# Shaping a nanobody against sulfurtransferase TusA

The target is the archaeal sulfurtransferase TusA: MHKIDARGKVCPLPLFYTKKQIDGLKTGEEFEVLTDDVTARNAIPQWIKEHGHEIVRIEESGIDLKVTIRKH

The starting nanobody, numbered sequentially along its chain, is: QWQLVESGGGLVQAGGSLRLSCTASGFDISTLDNGWYRQTAGNEREWVAFISRDGDTLYADSVKGRFTISRDNAKNTVYLQMNSLKPEDTAVYYCATYGYLGGRQHLYWGQGTPVTVSS

In silico complex, binder last:
């Protein structure tokens, strides 16, 4: 499973990396994105849902958010 | 020395259009990601639009469909075409370049160009 560590990146870079990963995946493939940016915590799940992809799970650890995403 | 200079701001009526320009000197803008931010009095800068070095774009929801970011590599310039302007778009607009120094991300800013949208 592909993993993106976007900690230390500010808006909109965590979202941009998420979009770029999805563009390179096939339908049904999963990946994780890890972010510590307050804006990205809301923007990534929202963008995924608006573009018809699936959020498999969200895990929080302190300021870190790990979002597992499946391309549709 | 790296510099970003914004231009094209001004006073415009609601529903109107403006094109902002951001010209870089001291580096090649095509090798880096770029963006536009805006700031109203008493608030933090808010992201508006982004263009990657490969030409991929992203927009804040508040401007999607109305604003277009583009780049002319030959002129070392990034543009923001702003259409269907609203009074709430009134702000100082800043160009930004996403660079790295010592493996750490750095945003390099211009001085800003003010935009006022009157009702």
């Amino acid at each position: 499973m592909h993993k993106i560590d976007a900690r230390g990146k500010v808006c909109p870079l965590p979202l941009f990396y998420t979009k770029k990963q999805i563009d390179g995946l096939k339908t049904g493939e999963e990946f994780e994105v890890l972010t510590d940016d307050v804006t990205a915590r809301n923007a990534i799940p929202q963008w995924i849902k608006e573009h018809g992809h699936e959020i498999v799970r969200i895990e929080e650890s302190g300021i870190d958010l790990k979002v597992t995403i499946r391309k549709h | 020395q790296w510099q970003l200079v914004e231009s094209g701001g001004g006073l415009v009526q609601a529903g109107g259009s403006l094109r902002l320009s951001c010209t870089a000197s001291g580096f090649d803008i095509s090798t880096l990601d770029n963006g536009w931010y805006r700031q109203t009095a008493g608030n933090e800068r808010e992201w508006v639009a982004f263009i990657s070095r490969d030409g991929d774009t992203l927009y804040a929801d508040s401007v999607k469909g109305r604003f277009t970011i583009s780049r002319d590599n030959a002129k070392n310039t990034v543009y923001l075409q702003m259409n269907s302007l609203k009074p709430e778009d009134t702000a100082v607009y800043y160009c930004a370049t996403y660079g790295y120094l010592g493996g750490r991300q750095h945003l390099y800013w211009g001085q800003g160009t003010p935009v006022t949208v009157s009702s």

Nothing here is measured in the lab: the structures and the effects on binding are all computational predictions.

## CDR2 and the surface around TusA's Phe16

Round 1 tries Phe50Tyr in the nanobody's CDR2, and predicted affinity falls relative to the starting design, our first baseline. Phe50 rests against a nonpolar patch formed by TusA's Pro12, Leu13 and Phe16. With tyrosine, the complex cannot be modelled reliably, so there are no new contacts to inspect. The added hydroxyl may be costly to bury there without a hydrogen-bond partner.

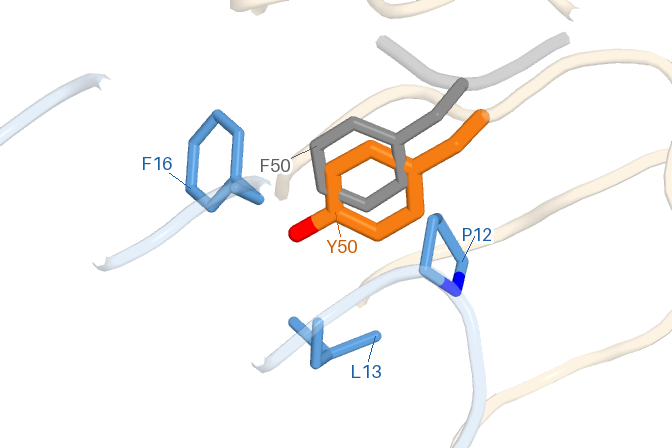
Phe50Tyr beside TusA's Pro12, Leu13 and Phe16, with the old side chain in gray, the new one in orange and target residues in blue. Here and below, any dashes link polar atoms that lie close in one sampled model; the description keeps to bonds found in a majority of the models.

Round 2 combines Leu32Tyr+Arg53Thr+Leu58Phe, and predicted affinity holds about level, so the baseline stays. Binder positions 32 and 53 make no consistent contact before or after. Leu58 touches TusA's Leu15 and Phe16, and the larger phenylalanine also reaches Pro12 and Lys19, while the binder's Gln105 gains packing against target Val10. The extra contacts bring no evident net benefit.

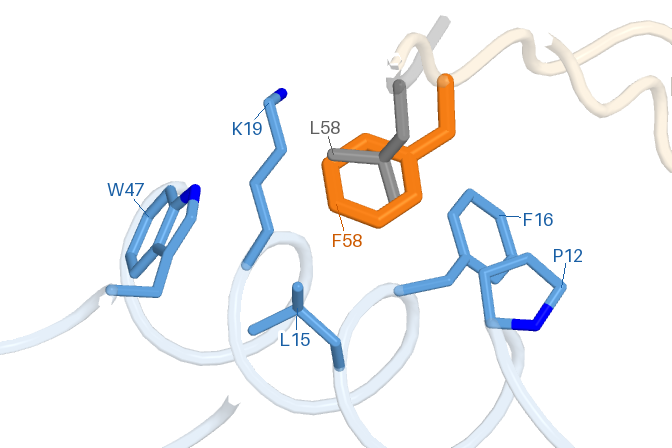
Leu58Phe among TusA's Pro12, Leu15, Phe16, Lys19 and Trp47.

## Across CDR2 and CDR3

With Ser52Trp+Tyr98Ile+Leu107Glu in round 3, predicted affinity falls. In the baseline, Ser52 meets TusA's Phe16, Tyr98 covers its Pro12 and Leu13, and Leu107 touches its Val10. The variant has no dependable placement. Crowding by tryptophan, loss of an aromatic ring and a charge beside valine are all possible causes.

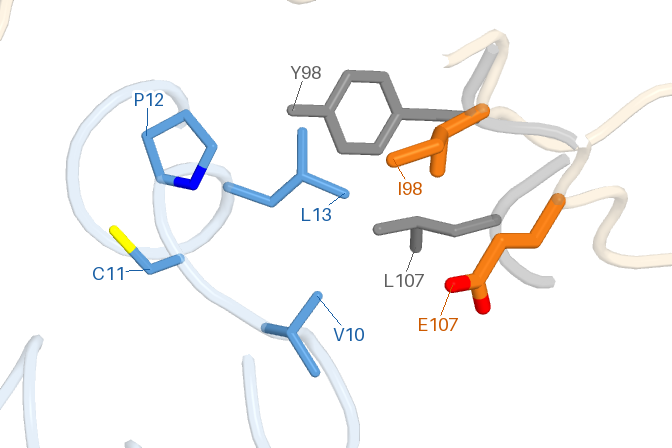
Tyr98Ile+Leu107Glu overlaid on the baseline pose, with TusA's Val10, Cys11, Pro12 and Leu13.

Round 4 brings Ser52Asp+Leu58Phe+Tyr100Asp, and predicted affinity again falls. The original serine and leucine both touch TusA's Phe16, and Tyr100 hydrogen-bonds to the target's Lys9 and Tyr17. A short aspartate might not reach those partners, but the new arrangement is uncertain and no single substitution can be blamed.

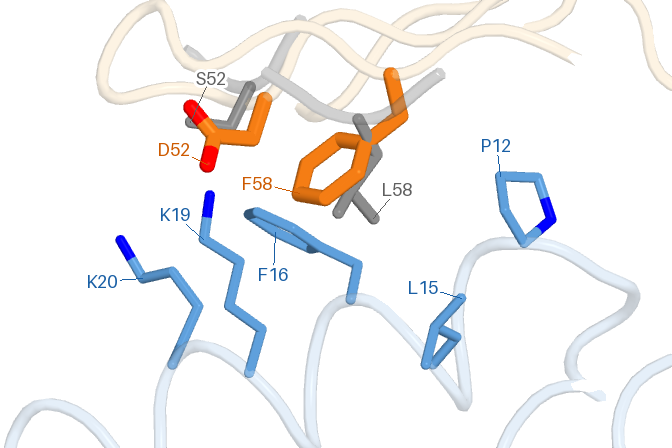
Ser52Asp+Leu58Phe near TusA's Pro12, Leu15, Phe16, Lys19 and Lys20.

## CDR3 and the loop around TusA's Lys9

Round 5 tests Gly99Val+Leu101Arg+Gln105Asp. Predicted affinity rises, and all three substitutions enter the baseline. Gln105 already lay against TusA's Lys9 and hydrogen-bonded to the backbone of its Val10. Aspartate keeps both contacts and adds, on the same target loop, a salt bridge to Lys9, packing against Val10 and a backbone-to-backbone hydrogen bond with Gly8.

Elsewhere, the binder's Leu58 gains contact with target Pro12, and Tyr100 loses its hydrogen bond to target Lys9. Binder positions 99 and 101 have no lasting contact in either form. A short acid beside a lysine is a plausible source of the gain, although the other two substitutions could help by shaping CDR3.

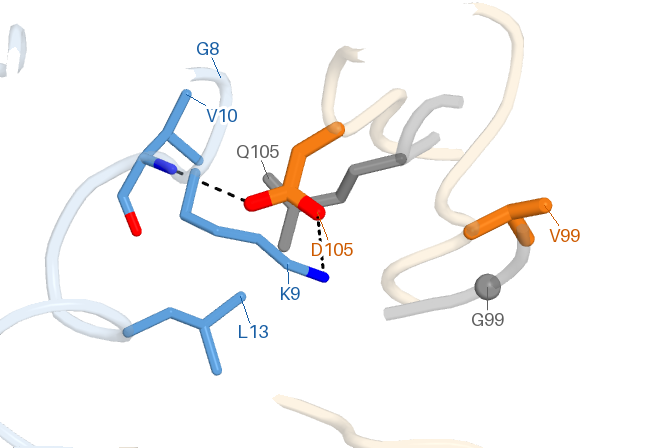
Gly99Val+Gln105Asp alongside TusA's Gly8, Lys9, Val10 and Leu13.

In round 6, Tyr100Arg makes predicted affinity fall. The tyrosine leans on TusA's Lys9, whereas arginine puts a positive charge next to that lysine. The binder's Asp105 also loses its salt bridge there, while Leu58 picks up target Lys19. Repulsion between like charges is the likely problem.

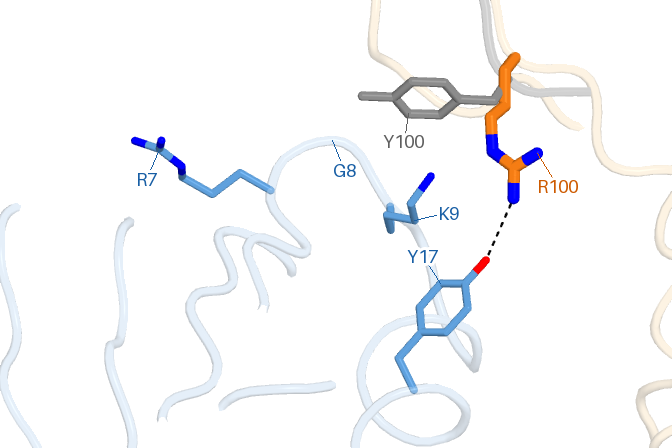
Tyr100Arg with TusA's Arg7, Gly8, Lys9 and Tyr17.

## The helix carrying TusA's Phe16 and Lys20

Round 7 introduces Asp56Tyr+Leu58Ile+Tyr98Val, and predicted affinity falls. In the current baseline, Asp56 touches TusA's Phe16 and forms a salt bridge with its Lys20. Leu58 covers target Pro12, Leu15 and Phe16, and Tyr98 covers target Val10, Pro12 and Leu13. No trustworthy pose emerges for the variant, which removes an acid and reshapes two packing side chains at once.

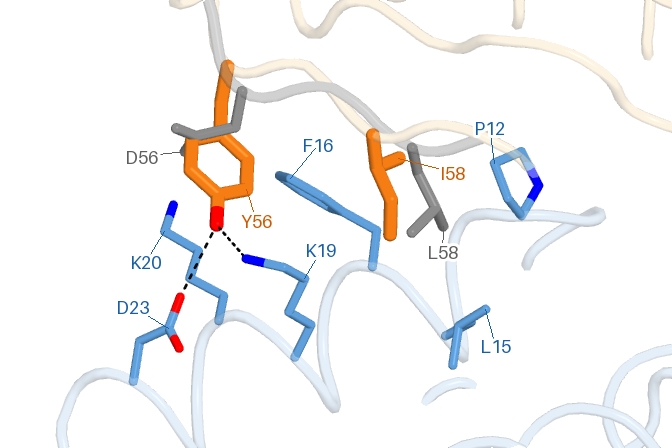
Asp56Tyr+Leu58Ile near TusA's Pro12, Leu15, Phe16, Lys19, Lys20 and Asp23.

Round 8 takes Ser52Asp alone, and predicted affinity rises, making this the new baseline. Aspartate preserves serine's contact with TusA's Phe16 and adds a salt bridge to its Lys20, which probably explains the gain. The binder's Leu58 trades target Pro12 for Lys19, and Tyr98 gains a hydrogen bond to the backbone of target Cys11. The same substitution was part of round 4, a reminder that a losing combination can contain a useful change.

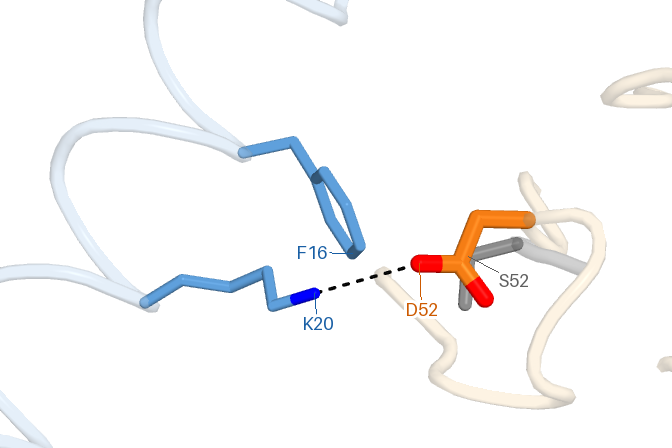
Ser52Asp next to TusA's Phe16 and Lys20.

Phe50Met follows in round 9, and predicted affinity falls sharply. The baseline ring lies against TusA's Pro12, Leu13 and Phe16, while the methionine variant finds no convincing position. Methionine is nonpolar too, so the patch seems to prefer something more specific, perhaps a flat, rigid face.

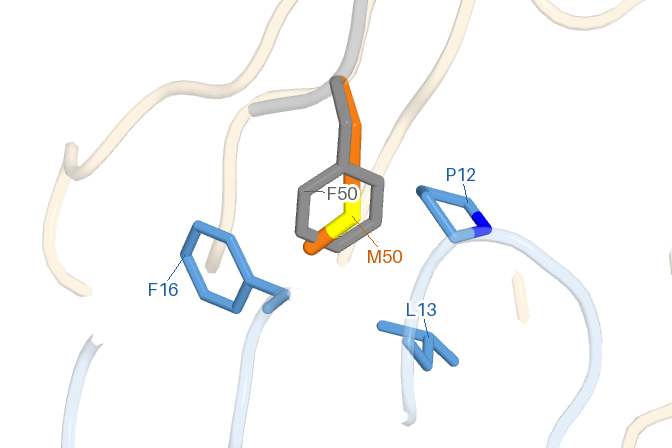
Phe50Met facing TusA's Pro12, Leu13 and Phe16.

For Phe50His+Tyr100Asn+Leu107Lys in round 10, the fall in predicted affinity is also large. The substitutions put a polar ring where phenylalanine met the nonpolar patch, shorten the side chain resting on TusA's Lys9, and add a charge where leucine grazed its Val10. The resulting complex is too uncertain to read, though harm at binder position 50 would fit the earlier rounds.

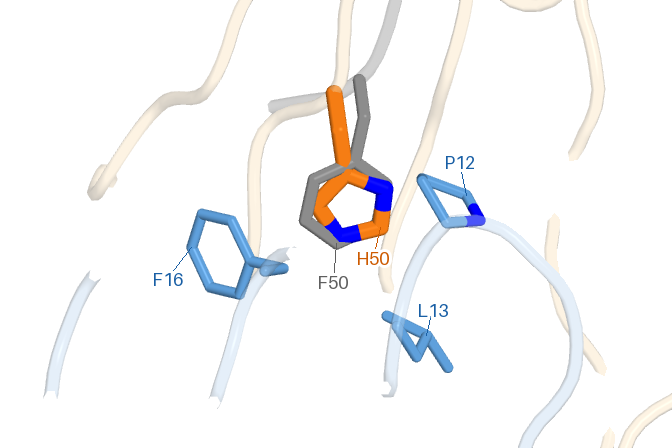
Phe50His with TusA's Pro12, Leu13 and Phe16.

## Along TusA's loop and helix

Round 11 makes the substitution Asp105Asn, and predicted affinity falls steeply. The neutral amide loses the salt bridge to TusA's Lys9, and its hydrogen bonds move from the backbone of target Gly8 and Val10 to that of Asp5 and Arg7. The whole nanobody shifts: its Tyr37 and Trp47 lose their contacts with target Cys11, and its Phe50 leaves target Pro12.

New links appear from binder Asp33 to target Lys9 and Tyr17, and from binder Asp54 to target Lys20, but they evidently do not compensate. The aspartate may help keep the two surfaces aligned.

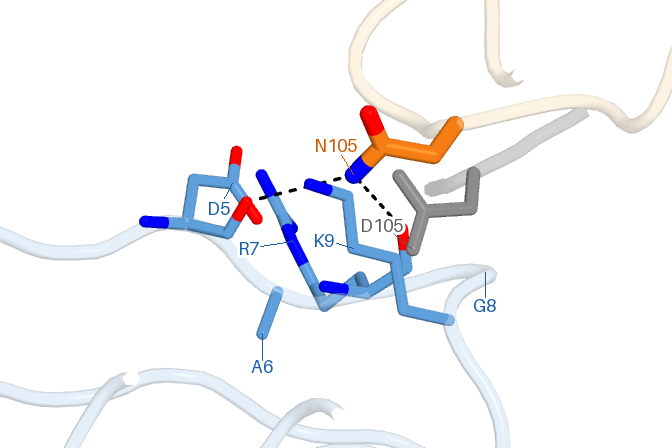
Asp105Asn with TusA's Asp5, Ala6, Arg7, Gly8 and Lys9, the baseline binder overlaid on the variant's pose.

Round 12 combines Asp56Ile+Leu58Tyr+Gly103Trp, and predicted affinity falls a long way. Isoleucine cannot reproduce Asp56's salt bridge to TusA's Lys20. Tyrosine adds bulk where Leu58 meets target Leu15, Phe16 and Lys19, and tryptophan replaces a glycine that only brushes target Arg7 and Gly8. Without a reliable model of the variant, lost charge and crowding both remain possible.

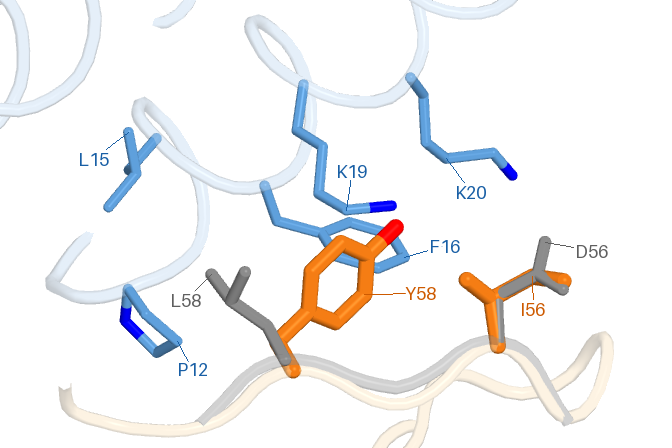
Asp56Ile+Leu58Tyr overlaid on the baseline pose, with TusA's Pro12, Leu15, Phe16, Lys19 and Lys20.

Asp105Pro, in round 13, produces a large fall in predicted affinity. The aspartate bonds to the backbone of TusA's Gly8 and Val10 and pairs with its Lys9. Proline has neither a charge nor a backbone NH, and it restricts the chain's shape, which may be why this variant has no well-defined binding position.

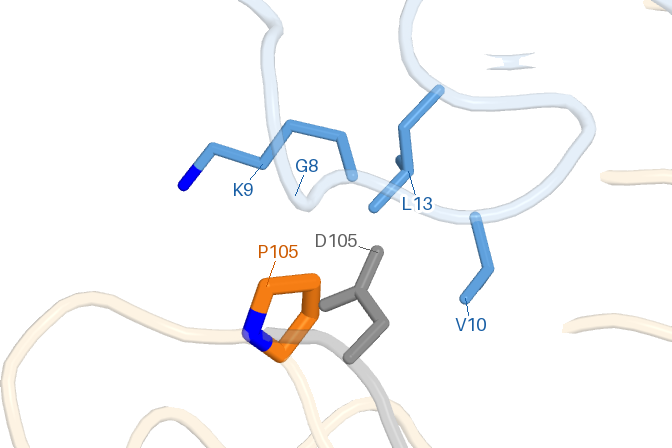
Asp105Pro beside TusA's Gly8, Lys9, Val10 and Leu13.

Round 14 tries Phe50Asp, and predicted affinity falls heavily. Aspartate still touches TusA's Pro12 and Phe16 but no longer reaches Leu13. The binder's Tyr37 and Trp47 lose target Cys11, and its Leu58 loses target Lys19, despite fresh contacts elsewhere with target Tyr17 and Lys20. Placing a charge against this nonpolar patch is probably expensive.

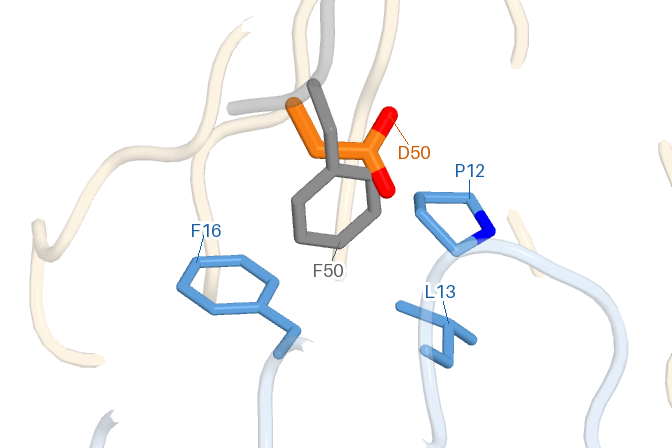
Phe50Asp near TusA's Pro12, Leu13 and Phe16.

## CDR3 around TusA's Val10 and Leu13

Round 15 tests Tyr98His. Predicted affinity rises, and histidine joins the baseline. Tyrosine touched TusA's Val10, Pro12 and Leu13 and hydrogen-bonded to the backbone of Cys11, whereas the smaller ring keeps only Leu13. The binder's Leu107 settles against target Val10, and Asp105 loses its salt bridge to target Lys9. These changes, mostly losses, do not explain the improvement.

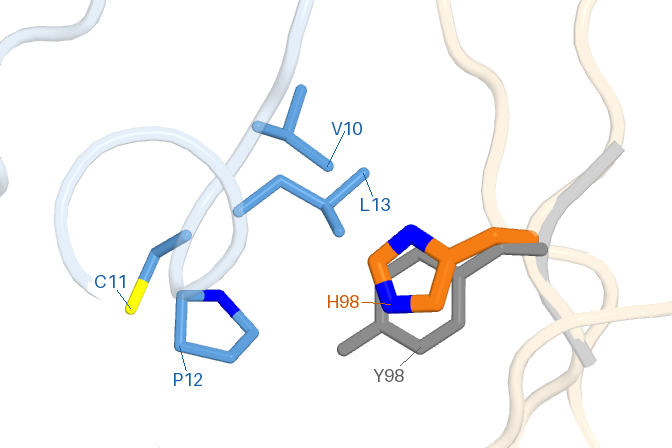
Tyr98His among TusA's Val10, Cys11, Pro12 and Leu13.

With Arg53Ile+Arg101Leu+Asp105Gln in round 16, predicted affinity falls sharply. Glutamine keeps the backbone bond to TusA's Gly8 and the packing against Lys9 and Val10, and even reaches Leu13, but it lacks aspartate's hydrogen bond to the Val10 backbone. That fits a preference for aspartate at binder position 105. Removing the two arginines could matter as well, although neither position makes steady contact before or after.

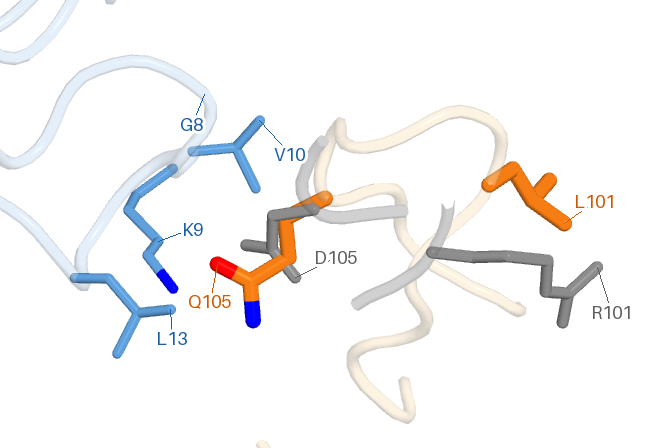
Arg101Leu+Asp105Gln with TusA's Gly8, Lys9, Val10 and Leu13.

Round 17 brings Tyr100Trp+Arg104Thr+Asp105Gly, and predicted affinity falls. Tryptophan only skims TusA's Lys9, where tyrosine packed against it. Threonine exchanges Arg104's packing on target Gly8 and salt bridge to target Asp36 for a hydrogen bond to the Gly8 backbone. Glycine retains only Asp105's backbone bond to that same residue. Any of these losses could contribute.

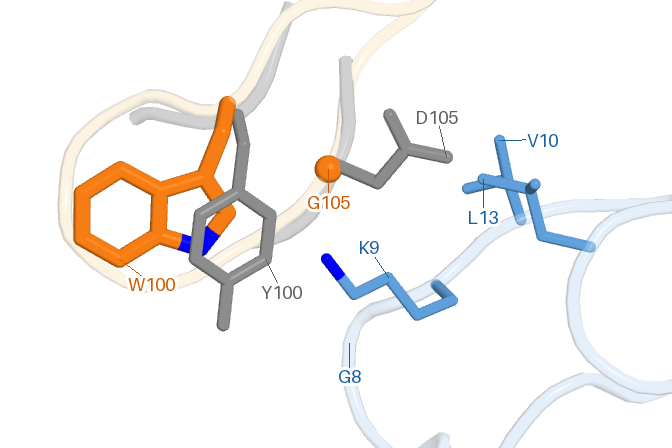
Tyr100Trp+Asp105Gly alongside TusA's Gly8, Lys9, Val10 and Leu13.

In round 18, Leu107Trp leads to a steep fall in predicted affinity. Leucine touches TusA's Val10, and tryptophan reaches Leu13 too, but the nanobody moves. Salt bridges form to target Lys9, Lys19 and Lys20, while binder Asp56 comes off target Phe16, Tyr100 off target Lys9, and Arg104 loses its pairing with target Asp36. The large ring seems to fit only at the expense of the wider interface.

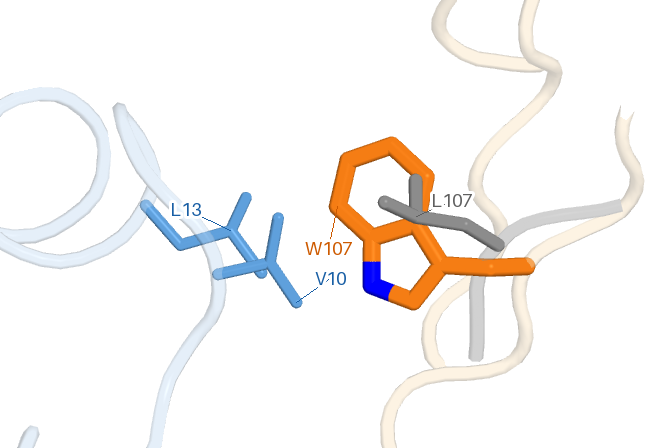
Leu107Trp with TusA's Val10 and Leu13, the baseline binder overlaid on the variant's pose.

## CDR2 beside TusA's Lys20

Round 19 tries Asp52Pro, and predicted affinity falls far below the baseline. Proline still touches TusA's Phe16 but cannot form the salt bridge to Lys20. The binder's Asp56 loses its contacts with both residues, and its Asp105 stops packing against target Val10. Beyond removing a charge, proline may distort CDR2.

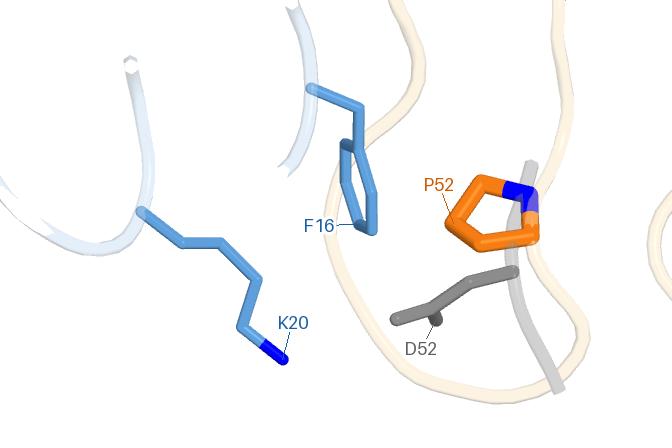
Asp52Pro next to TusA's Phe16 and Lys20.

## The whole interface

The best design is the baseline from round 15, which carries Ser52Asp+Tyr98His+Gly99Val+Leu101Arg+Gln105Asp. Its predicted affinity is far above that of the starting nanobody, and its interface is modelled with moderate confidence.

Its sequence is: QWQLVESGGGLVQAGGSLRLSCTASGFDISTLDNGWYRQTAGNEREWVAFIDRDGDTLYADSVKGRFTISRDNAKNTVYLQMNSLKPEDTAVYYCATHVYRGGRDHLYWGQGTPVTVSS

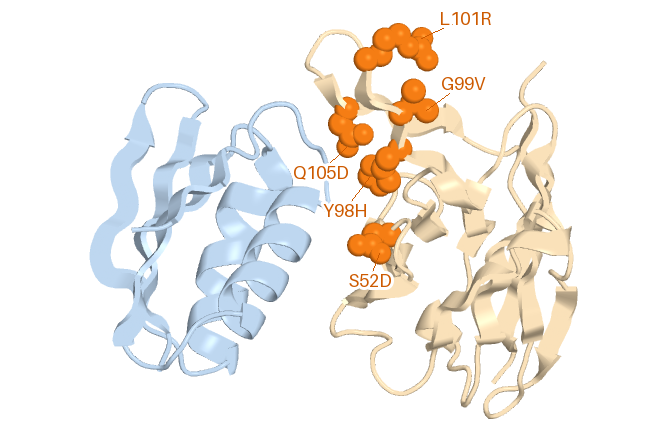
The final complex, with TusA in pale blue, the nanobody in pale orange and side chains that differ from the start as orange spheres.

The predictions favor a nonpolar center over TusA's Pro12, Leu13, Leu15 and Phe16. The binder's Phe50 outperforms every replacement tried, and it is flanked by Leu58 and by the framework residues Trp47 and Tyr37, the last hydrogen-bonding to the backbone of target Cys11.

Around that center, they favor short acids near the target's lysines: binder Asp52 and Asp56 pair with TusA's Lys20, and binder Asp105 lies against its Lys9. The final model lacks that last salt bridge, so Asp105's fit to the backbone of target Gly8 and Val10 may matter alongside its charge. The rest of CDR3 places His98 on target Leu13, Tyr100 on target Lys9, Leu107 on target Val10 and Arg104 by target Asp36.

The predictions argue against polar or flexible replacements for the binder's Phe50, a positive charge at its position 100, proline at 52 or 105, a neutral amide at 105 and tryptophan at 107. Extra contacts are a poor guide on their own, especially when the nanobody has to shift to make them.